Side-chain replacements in a minibinder against archaeal Rpo5

The binder covers a tyrosine-rich surface of Rpo5, a subunit of archaeal DNA-directed RNA polymerase, where a helical region lies beside strands and their connecting loop. Every structure and change in binding described here comes from computation, and none from laboratory measurement.

The target sequence: MAAKKEFDIFTHELVPEHRILSEEEKEELLRKYRIKISQLPQIKASDPAVVALGAKPGDVLEIKRKSPTAGYYYYYRLVVED

The starting binder, 66 residues long: SNEEEEEKEIDELIEKIIDVLDKLVAKGKISEQTRIKTIKNLMAMLSEESAESFRKVYEYYESLLQ

Modelled complex:
Amino acid sequence: MAAKKEFDIFTHELVPEHRILSEEEKEELLRKYRIKISQLPQIKASDPAVVALGAKPGDVLEIKRKSPTAGYYYYYRLVVED
Amino acid sequence: SNEEEEEKEIDELIEKIIDVLDKLVAKGKISEQTRIKTIKNLMAMLSEESAESFRKVYEYYESLLQ
Repeated sequence: MAAKKEFDIFTHELVPEHRILSEEEKEELLRKYRIKISQLPQIKASDPAVVALGAKPGDVLEIKRKSPTAGYYYYYRLVVED
Repeated sequence: SNEEEEEKEIDELIEKIIDVLDKLVAKGKISEQTRIKTIKNLMAMLSEESAESFRKVYEYYESLLQ
């Protein structure tokens, strides 16, 4: 019990942030890149990150990752069925 | 901060690249399929690449307009 709790706290600090975009944010993303939703880079619904987040096919994920050089970068994936 | 400046530069470069890609398609110099593939590559670059990488992409496609 204690070891699992300590492990979970440790992993929280190292995992890149994932979140599900709102419909408005999704629309803004597609307008910015001038593409259709089906043309986004994809991630399978079975992916552990998708499952952990509770995301479903049709959701668009924003992933925040620390840059080696100076900041945070964001990338986007459309959840699709397996 | 330096992080915020780089993020703004990347956003500006992405906007410029997307504008150039639209122009290249309109002139028949690249296909719509190439435009989409390039945009997908830009989005993949967000996770690991610096502003310098985006500048190189911009310069390449801008040179095709010349």

On the binder's first helix, I10 rests against target Y73, I14 and I18 meet target Y33, and D19 and D22 form salt bridges with target R34. On the second helix, I39 and M43 also meet target Y33, while I36 and K40 lie against target Q39. The following loop reaches the target's strands. Each design below is made from, and compared with, the best so far, called the incumbent.

With the replacement I36N, computed binding goes down. Isoleucine on the second helix lies against target Q39, whereas the asparagine design has no reliable placement on the target. Losing nonpolar surface is a plausible cause, but there are no new contacts to inspect.

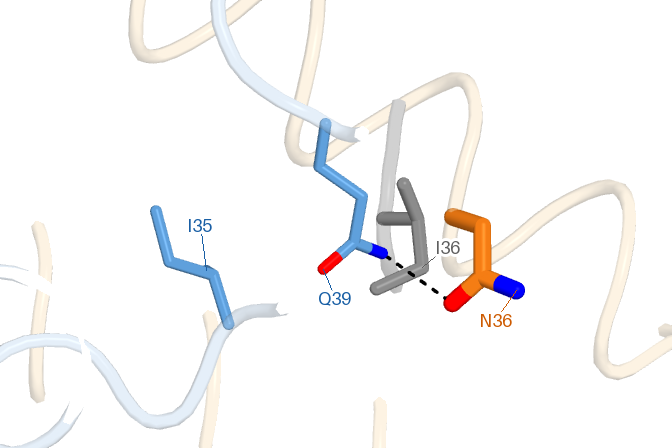
I36N beside target I35 and Q39, with the old side chain in gray, the new one in orange and target residues in blue. These views use one predicted model apiece and draw its polar contacts as dashes; the text counts only contacts that most of the models share.

S47G, in the binder's loop, raises computed binding and becomes the incumbent. Serine leans on target Y75, while glycine only grazes target Y73. These contacts do not explain the gain, though glycine's backbone freedom may let the loop settle more comfortably.

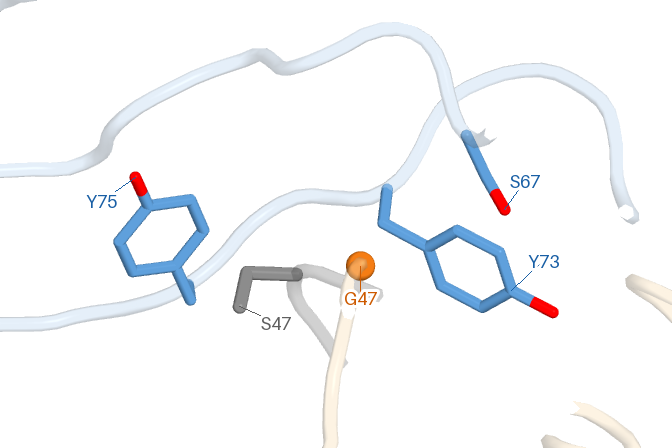
S47G with target S67, Y73 and Y75.

Computed binding falls with I18P. Isoleucine on the first helix touches target Y33 and R34, and proline keeps only Y33. Proline also lacks the backbone amide hydrogen that helices use for hydrogen bonding, so it may cost both packing and helix stability.

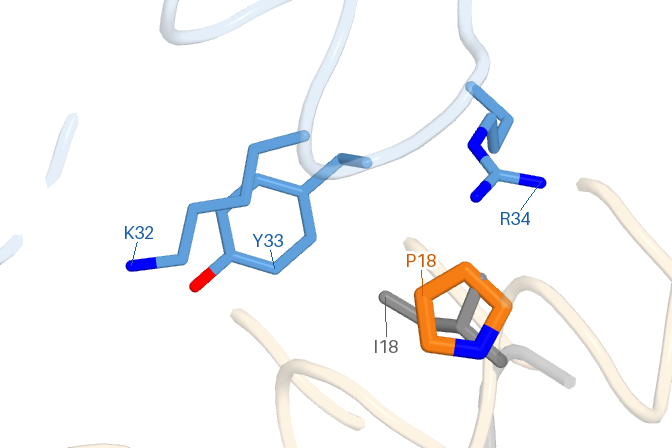
I18P with target K32, Y33 and R34.

M43I lowers computed binding. Methionine extends from the second helix to target Y33, L40, P41 and Y76. Isoleucine keeps only Y33 and P41, although binder L46 picks up Y76. Both side chains are hydrophobic, which suggests that the shorter, branched one has the less suitable shape.

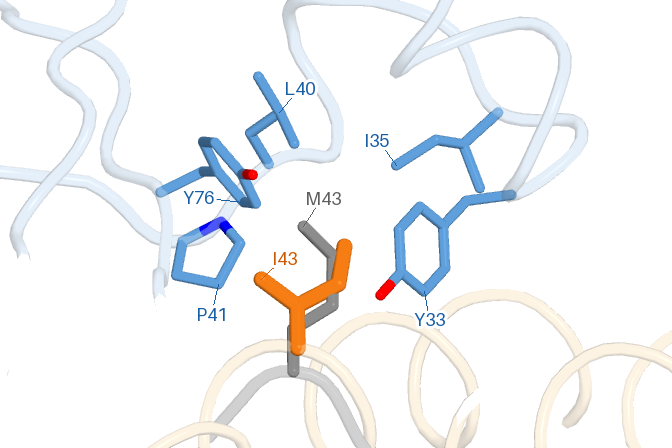
M43I among target Y33, I35, L40, P41 and Y76.

I36Y sends computed binding sharply down. Tyrosine preserves the packing against target Q39 and adds a hydrogen bond to target S38 and a backbone hydrogen bond with Q39. However, the binder shifts. Its D11 gains contacts with target K32 and Y33, but its I18 and I39 leave Y33, and its R35 loses a hydrogen bond to the target R34 backbone. The new bonds apparently cannot repay the disruption.

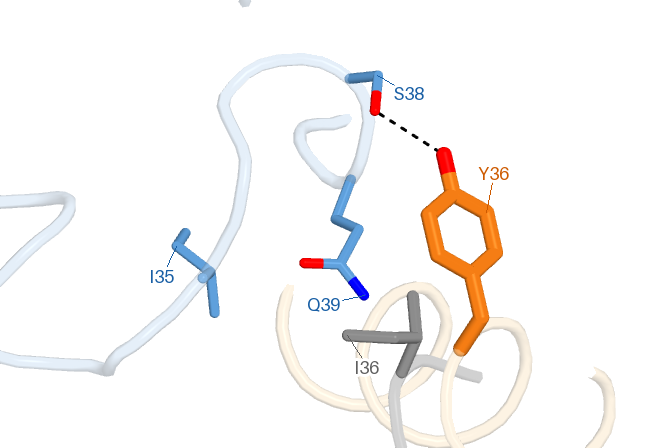
I36Y with target I35, S38 and Q39.

For K40D, the drop in computed binding is large. Lysine on the second helix lies along target Q39, while aspartate merely skims target Q39 and P41. Lysine's long hydrocarbon stem probably supplies packing that a short acid cannot, though the reversed charge may also matter.

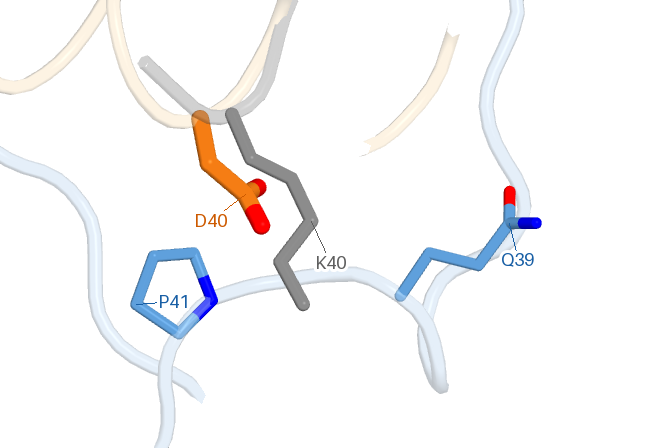
K40D beside target Q39 and P41.

Computed binding goes up with E7R, which joins S47G in the incumbent. This first-helix glutamate hydrogen-bonds to the target Y72 backbone in the starting design, but after S47G it only brushes target G71, Y72 and Y73. Arginine hydrogen-bonds to the target A70 backbone and rests against A70, Y72 and Y73. Its length and hydrogen-bond donors seem suited to a patch offering a backbone carbonyl beside aromatic rings.

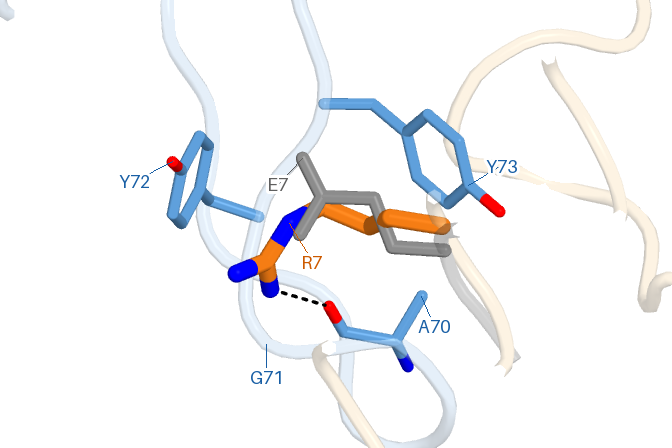
E7R with target A70, G71, Y72 and Y73.

I18Y brings computed binding far down. In place of isoleucine's fit against target Y33 and R34, there is no dependable arrangement of the complex. The ring may be too bulky, and together with proline it suggests that this site prefers a medium-sized aliphatic residue compatible with a helix.

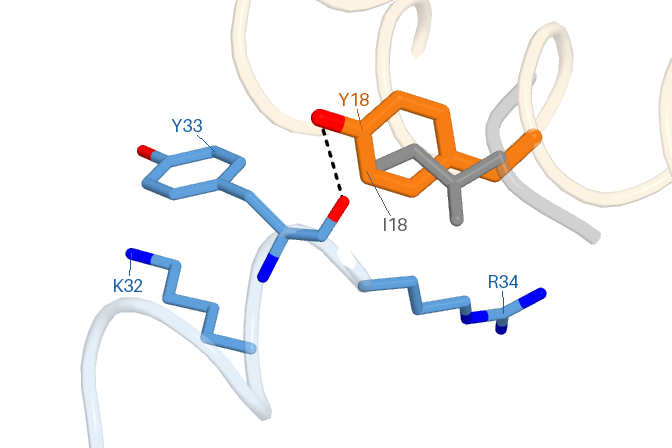
I18Y with target K32, Y33 and R34.

E48R lifts computed binding and is carried forward with E7R/S47G. The loop glutamate has no lasting target contact. Arginine lies against target R65, and binder L46 gains a backbone hydrogen bond to that same residue. Neighboring positive charges ordinarily repel, but arginines can stack, and here the packing and new bond may outweigh the repulsion.

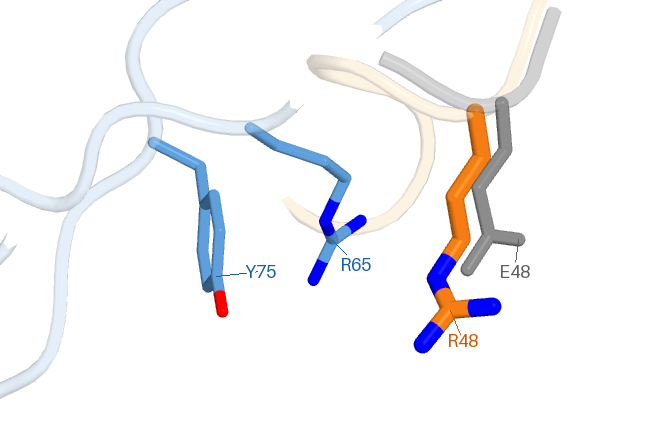
E48R beside target R65 and Y75.

With I39W, computed binding falls steeply. Tryptophan on the second helix retains isoleucine's contacts with target Y33 and I35 and adds P41, while binder L46 gains a backbone hydrogen bond to target Y75. On the first helix, however, E6 loses its hold on target T69 and A70. Accommodating the large ring seems to carry a cost elsewhere in the interface.

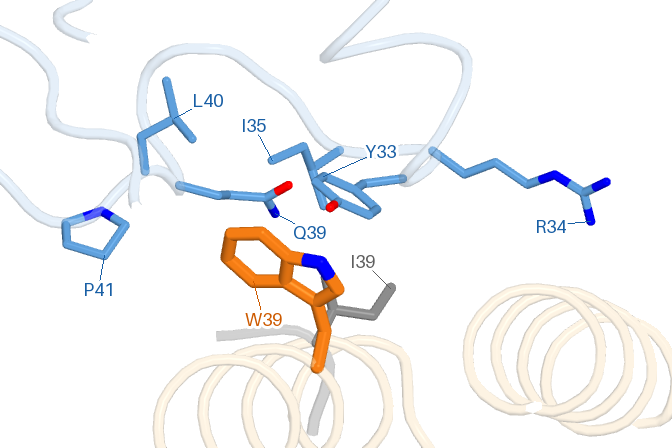
I39W among target Y33, R34, I35, Q39, L40 and P41.

R48D reduces computed binding. Aspartate trades arginine's packing against target R65 for a salt bridge with it, and binder L46 loses contact with target Y76. Since both glutamate and aspartate rank below arginine, the loop's packing appears to matter more here than pairing opposite charges.

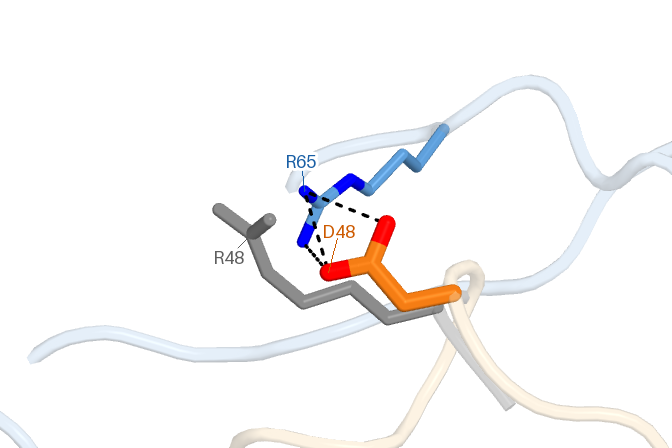
R48D beside target R65.

Computed binding drops heavily with D11E. This first-helix aspartate, paired with target K32 in the starting design, hydrogen-bonds to target Y73 in the incumbent. Glutamate loses that bond and hardly reaches K32, and binder E6 comes away from target T69 and A70. The charge is unchanged, so the extra length is the likely problem.

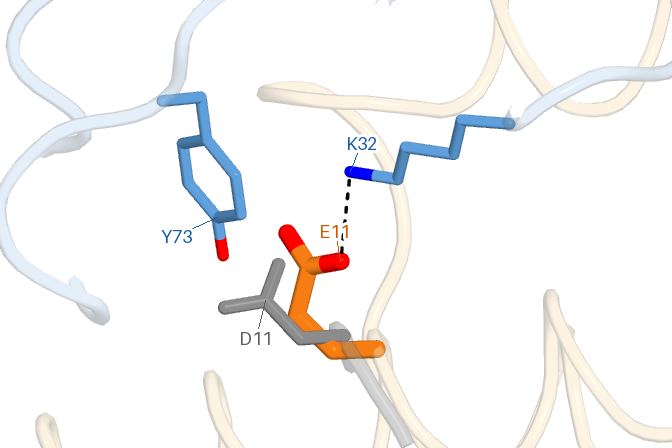
D11E with target K32 and Y73.

I10V causes a large fall in computed binding. Isoleucine on the first helix sits against target Y73, which valine, a carbon smaller, scarcely meets. Binder E6 also loses target T69, and binder R7 loses its packing against target A70. A small gap may thus loosen this whole stretch of helix.

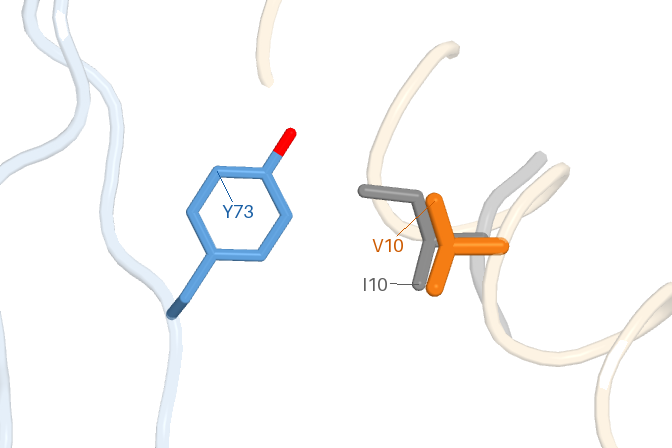
I10V beside target Y73.

Under M43W, computed binding goes far down. Tryptophan hydrogen-bonds to target Y33 and touches Y33, I35 and Y76, but gives up methionine's contacts with target L40 and P41. The binder moves, bringing its E32 to target Q39 and its K40 to target P41, while its E3 and E6 lose contacts along the target's T69 to G71 loop. Taken with isoleucine, this suggests that the site favors a long, flexible, unbranched side chain.

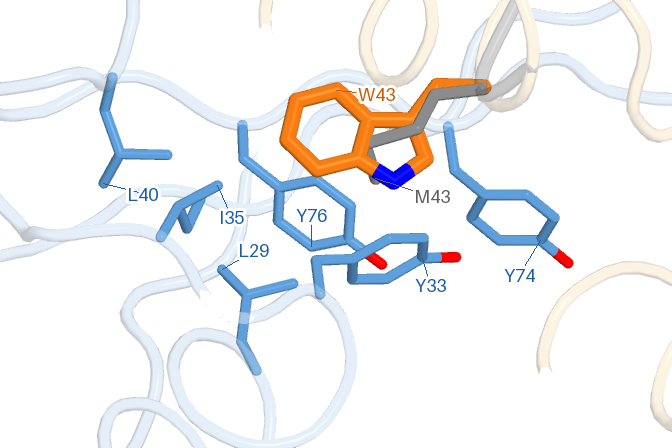
M43W, with the old binder laid onto the new pose, among target L29, Y33, I35, L40, Y74 and Y76.

I36T cuts computed binding severely. Threonine is branched like the isoleucine that rests on target Q39, but is smaller and polar, and the resulting pose is too uncertain to interpret. Asparagine, tyrosine and threonine all alter shape and add polarity, so either property could account for the preference for isoleucine.

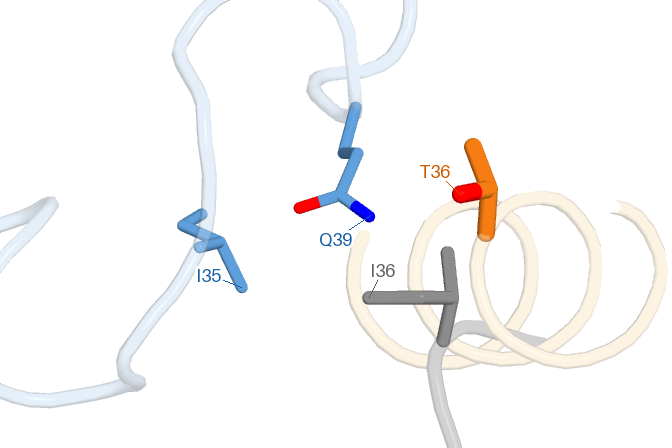
I36T beside target I35 and Q39.

Computed binding declines sharply with R7S. Serine makes no persistent target contact, giving up arginine's hydrogen bond to target A70 and its packing against A70, Y72 and Y73. Binder E3 and E6 also lose contacts with the target loop, suggesting that arginine's reach helps hold its neighbors in place.

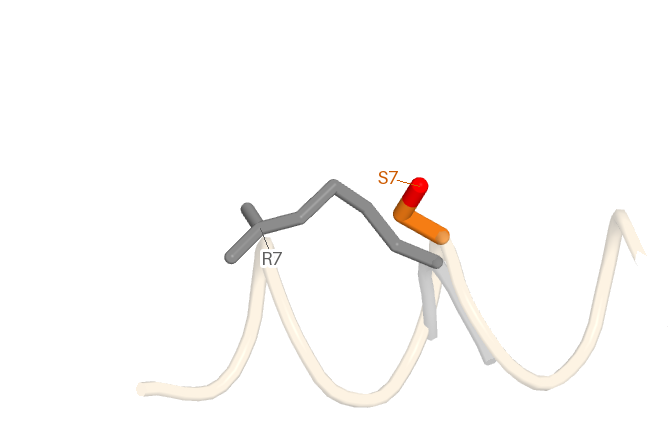
R7S, with the old binder laid onto the new pose and no target residue near enough to be drawn.

The best design overall is E7R/S47G/E48R, with a confidently predicted interface and computed binding far above that of the start.

Its sequence: SNEEEERKEIDELIEKIIDVLDKLVAKGKISEQTRIKTIKNLMAMLGRESAESFRKVYEYYESLLQ

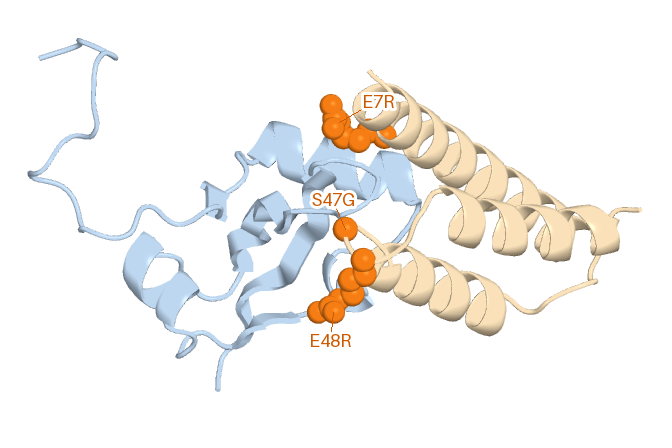
The whole final complex, with the target in pale blue, the binder in pale orange and side chains that differ from the start as orange spheres.

Against this target, the predictions favor closely fitted nonpolar side chains: binder I10 on target Y73, binder I18 and I39 around target Y33, binder I36 on target Q39, and binder M43 reaching target L40, P41 and Y76. Around these, they favor a short aspartate at binder position 11, a long lysine at 40, arginine at 7 against the target loop, and glycine at 47 followed by arginine at 48 beside target R65. The salt bridges from binder D19 and D22 to target R34 persist, though no replacement tests them.

The predictions discourage shrinking the packed side chains, putting proline at binder position 18, and introducing large aromatic rings at 18, 36, 39 or 43. They also caution against accepting a new hydrogen bond or salt bridge at the expense of the surrounding packing.